# Reshaping a minibinder against the XerC core-binding domain

The binder covers a mostly helical surface on the core-binding domain of the tyrosine recombinase XerC from Rickettsia bellii, where nonpolar side chains lie among charged ones.

Target sequence: TQIQELIIKWQKYLSLQKNYSNHTLISYNNDLKHFLEFMNYYNSDIVTMDYIKAADIRLMRSWLAKRKCDNFVTSSIARGLSAIKNFYKFLE

Starting minibinder, 92 residues: SLSPLAQMTGAEEAELIVEGPGDSPPATYYDDFLAMVDVVLNYLDDAGHRKKVKELQDEAKKEGAGVKKDADKKAIAKKYKAKILAYLRSIS

Modelled complex:
């Protein structure tokens, strides 16, 4: 799909051009997948590029709130924040 | 167009990390709060912002020194969490 192709391009960019470690690539990919799954719930609809582009701080707050409720430790929550910011910088 | 998620400042990211839901159990709340502030300090790029947040953390450490009851330590942590959050909102 268009979204899957975008994620592959993002991962290749991080690996090949930014020399991110494999551990970081795996972590960032998992964080993004969880974020997109949360977006399905938040919008009550399967994620689209329009929803991805429309995502804002309110959605981010809601997602991070969910992760803390799921007992993610603060450093993991902060890593997820970094991953999502990185993904959105790539989209620009 | 520019994504607000791509444009998050360090102060905005820090605020999100502090504001997350899910309280630690009383037995670890105070220590988890101090550890959370350590993470926040890594997200603040401005030296003045880091200094102020570190000062508030140090005040919490001083006030909590020798305190034995978990509820009293939690109350101290909640007070300083609110102070840190208010500060981060003031600079965002």
């Amino acid at each position: 799909t268009q979204i899957q192709e975008l994620i592959i391009k993002w991962q290749k960019y991080l690996s090949l051009q930014k020399n991110y470690s494999n551990h970081t690539l795996i972590s960032y990919n998992n964080d993004l997948k969880h974020f997109l799954e949360f977006m399905n719930y938040y919008n009550s609809d399967i994620v689209t590029m329009d929803y991805i582009k429309a995502a804002d701080i309110r959605l981010m707050r809601s997602w991070l709130a969910k992760r803390k409720c799921d007992n993610f430790v603060t450093s993991s929550i902060a890593r997820g924040l970094s991953a999502i910011k990185n993904f959105y910088k790539f989209l620009e | 167009s520019l994504s607000p998620l791509a444009q998050m400042t360090g102060a905005e990211e820090a605020e999100l990390i502090v504001e997350g839901p899910g309280d630690s159990p009383p037995a670890t709340y105070y220590d988890d709060f101090l550890a959370m502030v350590d993470v926040v300090l890594n997200y603040l790029d401005d030296a003045g912002h880091r200094k102020k947040v570190k000062e508030l953390q140090d005040e919490a450490k001083k006030e909590g020194a020798g305190v034995k009851k978990d509820a009293d330590k939690k109350a101290i942590a909640k007070k300083y969490k609110a102070k840190i959050l208010a500060y981060l909102r003031s600079i965002s």

Every structure and binding verdict here is a prediction from a modeled interface, not a measurement. Each variant is made from, and compared with, the incumbent: the best design so far.

## Leu2→Met/Ala6→Asp/Met36→Ser/Tyr43→Ile

Q: Would the binder bind better or worse after these mutations?

A: Far worse, by prediction. Originally, Leu2 and Ala6 touch target Glu92, Met36 meets target Thr74, and Tyr43 hydrogen-bonds to target Ser82 and the Ala78 backbone. The variant has no reliable pose. Asp6 may repel the glutamate, but no single mutation can be blamed.

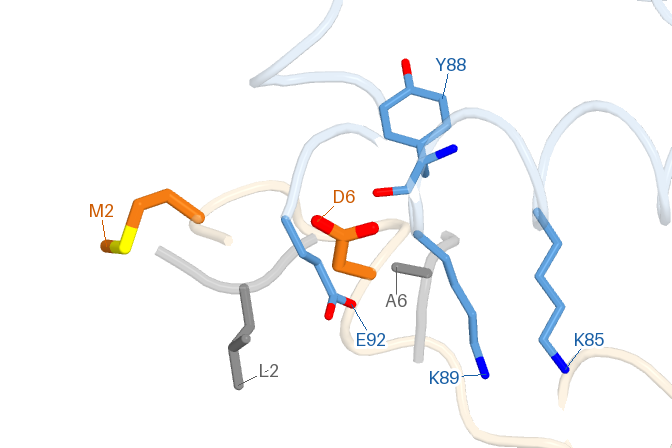
Ala6→Asp/Leu2→Met near target Tyr88, Lys89 and Glu92, with old side chains gray, new ones orange and target residues blue. Throughout, dashed lines are the polar contacts of just the one model drawn; the text goes by what most predictions agree on, which may be fewer bonds.

## Gly20→Ala

Q: If Gly20→Ala were the only difference, would binding remain the same?

A: No, it is predicted to increase, and this becomes the incumbent. In the binder's first helix, Gly20 only grazes target Lys68, while alanine also brushes target Leu64 and Ala65. Its methyl group may steady the helix. Elsewhere, Met8, Glu19 and Val39 of the binder gain packing, although Leu16 loses some.

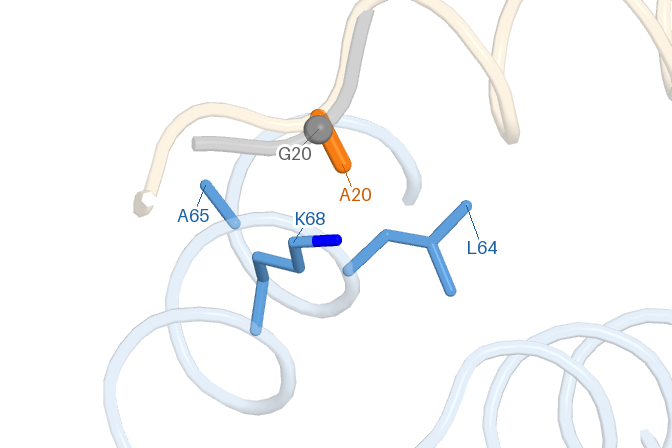
Gly20→Ala beside target Leu64, Ala65 and Lys68.

## Leu2→Lys

Q: Does Leu2→Lys make a better or a worse binder?

A: Neither; predicted binding stays comparable, and Leu2 stays. This leucine, in the binder's opening loop, rests against target Glu92. Lysine offers a complementary charge but hardly reaches the glutamate and forms no salt bridge.

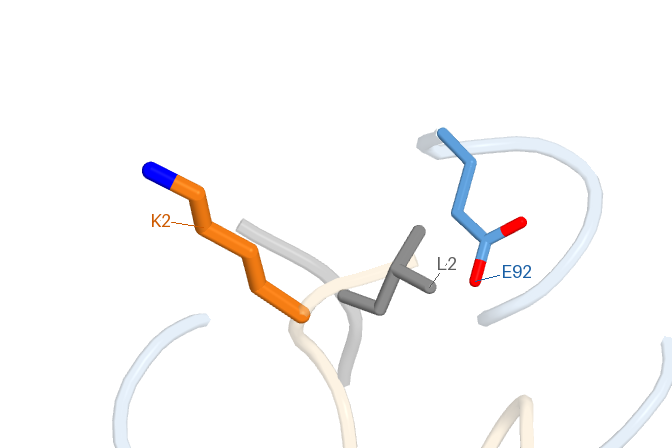
Leu2→Lys beside target Glu92.

## Leu2→Ile

Q: Is there any binding benefit from Leu2→Ile?

A: No predicted benefit, and no harm; the incumbent stands. Isoleucine also loosens the contact with target Glu92, which suggests that this contact contributes little.

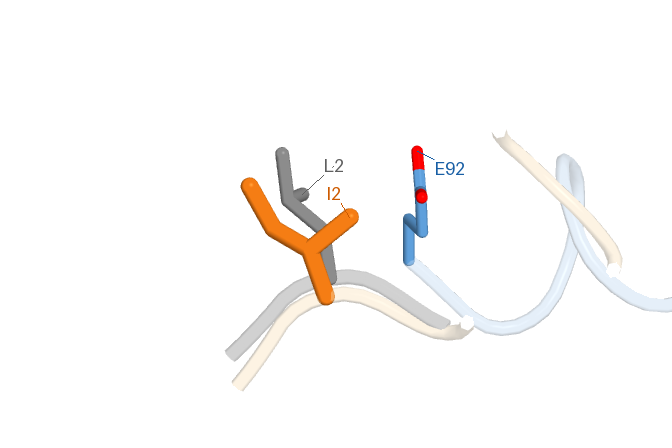
Leu2→Ile beside target Glu92.

## Leu5→Phe/Glu13→Asn/Pro21→Ser/Met36→Arg

Q: Is this combination positive, negative or null for affinity?

A: Strongly negative, by prediction. In the incumbent, Leu5 nestles among target Ile57, Met60 and Tyr88, and Glu13 forms a salt bridge with target Lys85. Phenylalanine may crowd that site, and asparagine lacks the charge for the bridge. Without a trustworthy pose, these remain guesses.

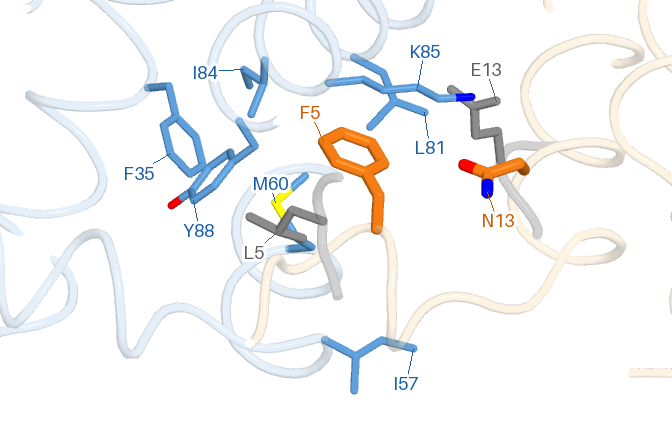
Leu5→Phe/Glu13→Asn near target Ile57, Met60, Lys85 and Tyr88.

## Glu13→His

Q: How does predicted affinity change with Glu13→His?

A: It falls. On the first helix, Glu13 lies against target Leu81 and pairs with target Lys85. Histidine touches target Leu81 and Ser82 and hydrogen-bonds to the target's Ala78 backbone, but the salt bridge disappears. The charge pair seems worth more than these replacements.

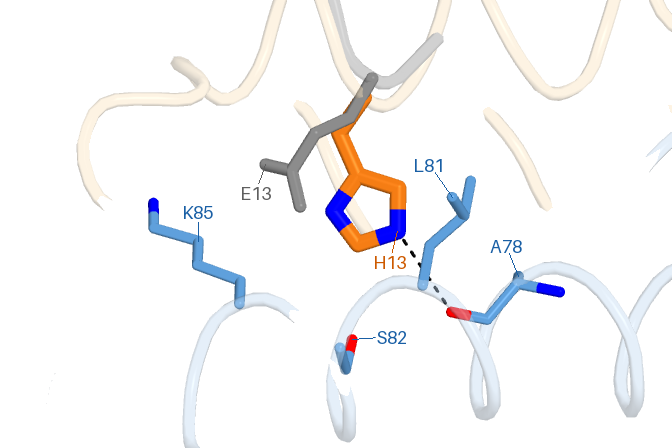
Glu13→His among target Ala78, Leu81, Ser82 and Lys85.

## Leu5→Val/Gln7→His/Met8→Asp/Ala20→Arg

Q: Would binding be better or worse after these mutations?

A: Far worse in the model, with no dependable pose. The incumbent's Met8 lies against target Ile57 and Leu81, a greasy setting that probably suits aspartate poorly. Valine may also underfill Leu5's site, and Arg20 brings positive charge near target Lys68. Their effects cannot be separated.

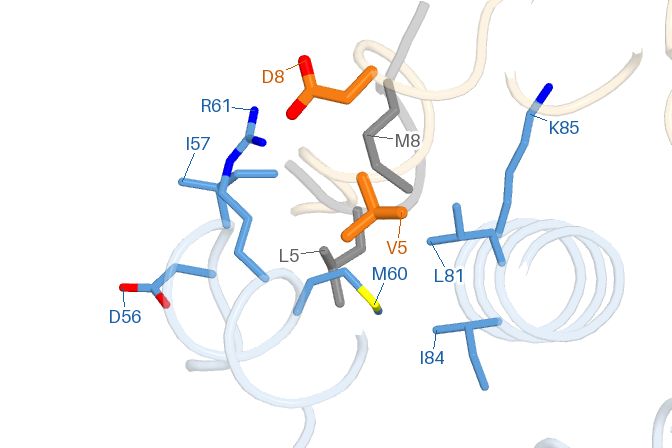
Leu5→Val/Met8→Asp near target Ile57, Met60 and Leu81.

## Tyr43→Asp

Q: With Tyr43→Asp as the only difference, would binding stay the same?

A: No, it is predicted to drop sharply. From the second helix, Tyr43 leans on target Ala78 and hydrogen-bonds to its backbone and to target Ser82. Aspartate keeps no lasting contact, so the loss could reflect the missing ring, the missing hydrogen bonds or the new charge.

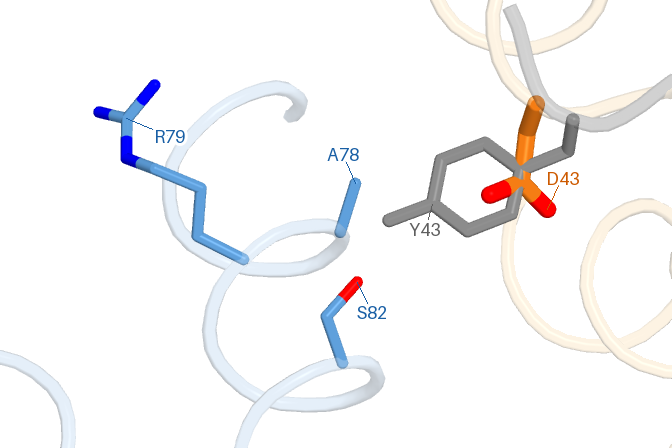
Tyr43→Asp near target Ala78, Arg79 and Ser82.

## Gln7→Lys

Q: Does Gln7→Lys give a better or a worse binder?

A: Neither; modeled binding is comparable, and Gln7 stays. Lysine gives up this loop residue's hydrogen bond to target Glu92 without forming a salt bridge, so that bond appears dispensable.

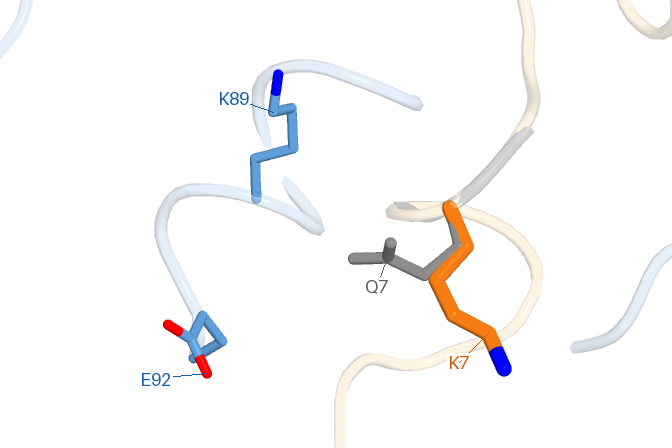
Gln7→Lys near target Lys89 and Glu92.

## Tyr43→Phe

Q: Does Tyr43→Phe bring any binding benefit?

A: Yes, a predicted benefit, and Phe43 joins Ala20 in the incumbent. Removing the hydroxyl ends the hydrogen bonds to target Ala78 and Ser82, while the ring still rests on that alanine. Set beside the aspartate result, this suggests that the ring is what matters. The hydroxyl's bonds may not repay the cost of shedding water.

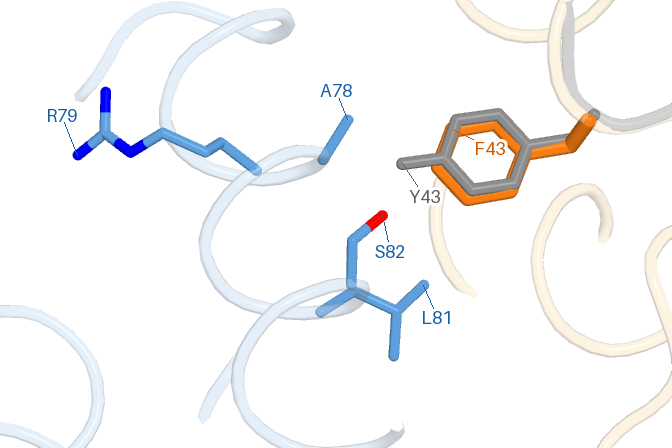
Tyr43→Phe near target Ala78, Leu81 and Ser82.

## Pro4→His/Glu13→Tyr/Ala20→Trp/Ser24→Tyr

Q: Does this set rate as positive, negative or null for affinity?

A: Negative, by a large predicted margin. His4 keeps proline's contact with target Asp56, and Tyr24 skims target Thr74. Where Ala20 meets only target Lys68, tryptophan spreads onto target Leu64, Arg67, Thr74 and Ile77 too. Tyr13, however, loses the salt bridge to target Lys85. That echoes Glu13→His, though tryptophan's bulk could also contribute.

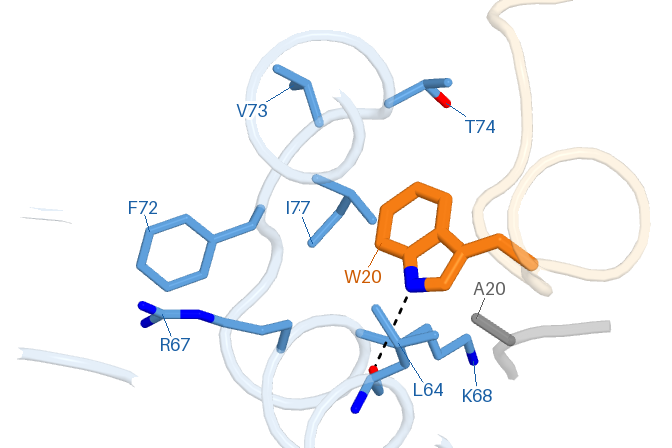
Ala20→Trp among target Leu64, Arg67, Lys68, Thr74 and Ile77.

## Tyr30→Phe

Q: What happens to predicted affinity with Tyr30→Phe?

A: It holds steady, and Tyr30 stays. Neither ring at this second-helix position keeps contact with the target, which probably explains why removing this hydroxyl matters so little.

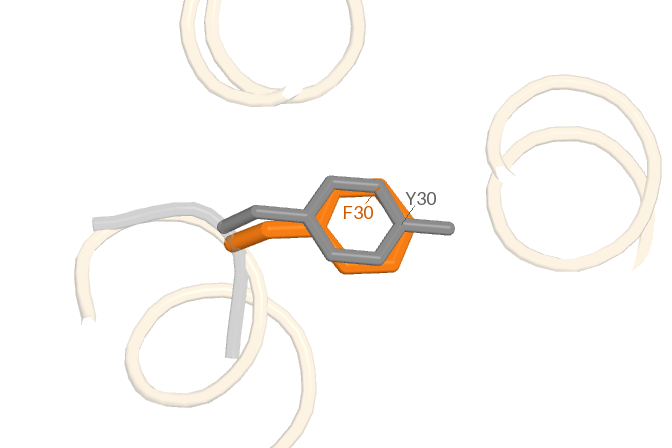
Tyr30→Phe, with no target residue close enough to draw.

## Lys81→Arg

Q: Would the binder bind better or worse after Lys81→Arg?

A: Neither; it is expected to be similar, and the incumbent stands. The mutation preserves positive charge on the binder's fourth helix, where neither side chain engages the target.

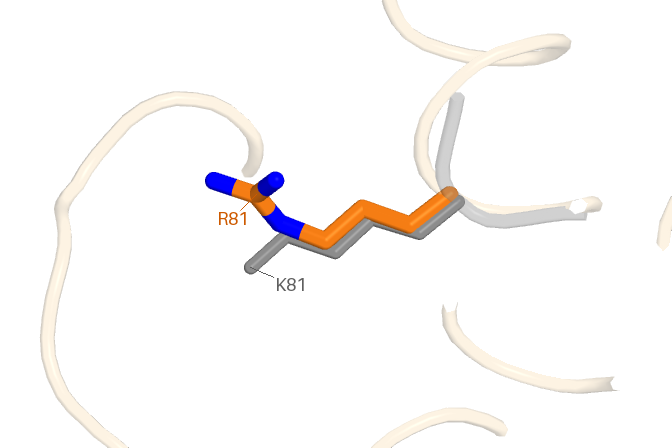
Binder Lys81→Arg, with no target residue nearby.

## Val67→Ala

Q: If only Val67→Ala changed, would binding remain the same?

A: Yes, about the same by prediction, so Val67 stays. Neither valine nor alanine in this binder loop holds a contact with the target.

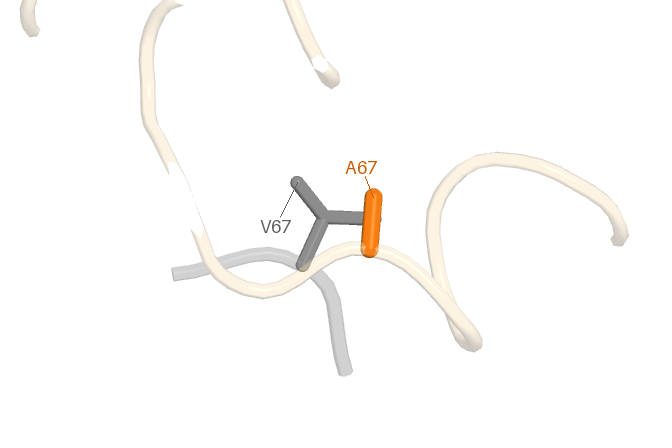
Val67→Ala, with no target residue in range.

## Ala6→Asp/Met8→Leu/Leu16→Met/Ala20→Trp

Q: Do these mutations make a better or a worse binder?

A: A far worse one, as computed, with no convincing pose. The incumbent's Ala6 sits against target Tyr88, Lys89 and Glu92, and its Met8 and Leu16 cover target Ile57, Leu81, Arg61 and Leu64. Asp6 and Trp20 each recur from poorly faring variants, hinting at repulsion and crowding, but neither is tested alone.

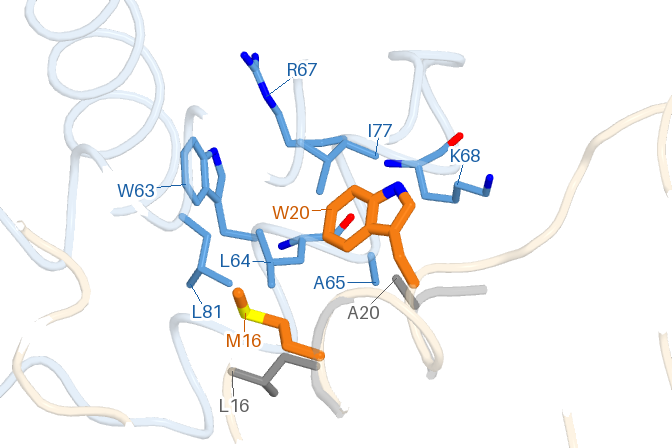
Ala20→Trp/Leu16→Met, overlaid near target Leu64, Lys68, Ile77 and Leu81.

## Glu12→Gln/Pro21→Phe/Asp31→Thr/Lys81→Arg

Q: Is there any binding benefit from this combination?

A: Yes, a predicted one, and all four mutations enter the incumbent. Pro21 in the first helix touches target Ala65, whereas Phe21 makes a backbone hydrogen bond to target Lys68. Binder Ala20 settles onto target Leu64, and binder Leu16 shifts from there to target Leu81. The other mutated positions have no stable target contact, and Lys81→Arg alone is neutral. Replacing proline is thus a plausible cause, though unproven, since the variant also sheds two negative charges.

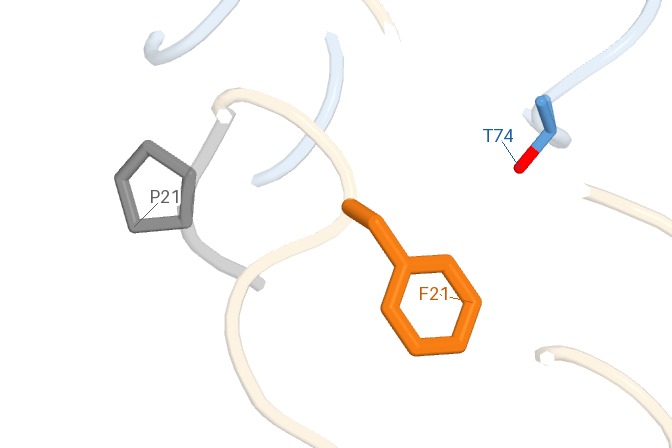
Pro21→Phe, overlaid near target Thr74.

## Leu5→Pro/Ala20→Met/Phe21→Met/Phe43→Tyr

Q: Are these mutations positive, negative or null for affinity?

A: Heavily negative in the model. Pro5 loses leucine's contacts with target Asp56 and Ile57, and Met21 lacks the backbone bond to target Lys68. Met20 adds contact with target Ile77, while Tyr43 restores its hydrogen bonds but undoes an earlier gain. The damage may well be shared.

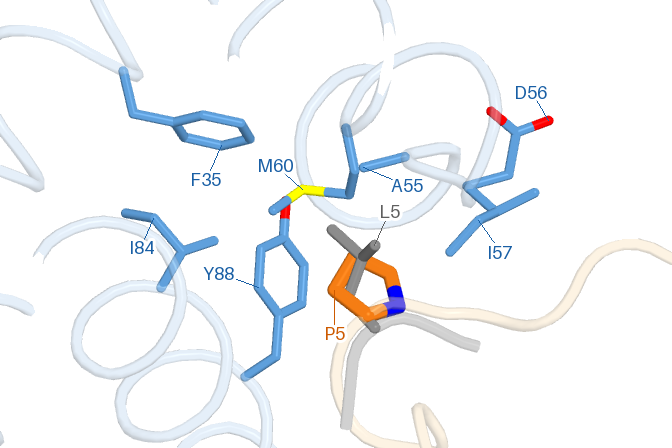
Leu5→Pro among target Ala55, Asp56, Ile57, Met60 and Tyr88.

## What the predictions favor

The best design carries Glu12→Gln/Gly20→Ala/Pro21→Phe/Asp31→Thr/Tyr43→Phe/Lys81→Arg. It has a confidently modeled interface and is predicted to bind far better than the start.

Final sequence: SLSPLAQMTGAQEAELIVEAFGDSPPATYYTDFLAMVDVVLNFLDDAGHRKKVKELQDEAKKEGAGVKKDADKKAIAKKYRAKILAYLRSIS

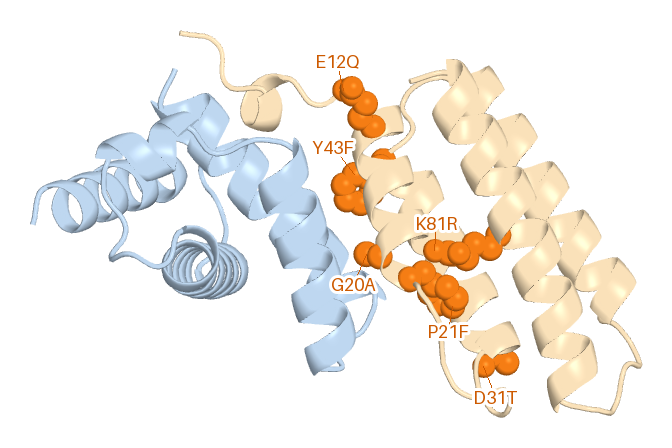
The final complex, with the target pale blue, the binder pale orange and side chains that differ from the start as orange spheres.

The clearest preferences come from single mutations: glutamate at binder position 13 to pair with target Lys85, alanine over glycine at 20 near target Leu64, and phenylalanine at 43 against target Ala78. Combined mutations point less firmly to Leu5 and Met8 on the nonpolar surface around target Ile57, a small Ala6 beside target Tyr88, and Phe21 near target Lys68.

The predictions disfavor losing the charge at binder position 13 or placing aspartate at 43. More tentatively, they argue against aspartate at 6 or 8, replacing Leu5, and bulky residues at 20. The single mutations tried at binder positions 2, 7, 30, 67 and 81 make little predicted difference.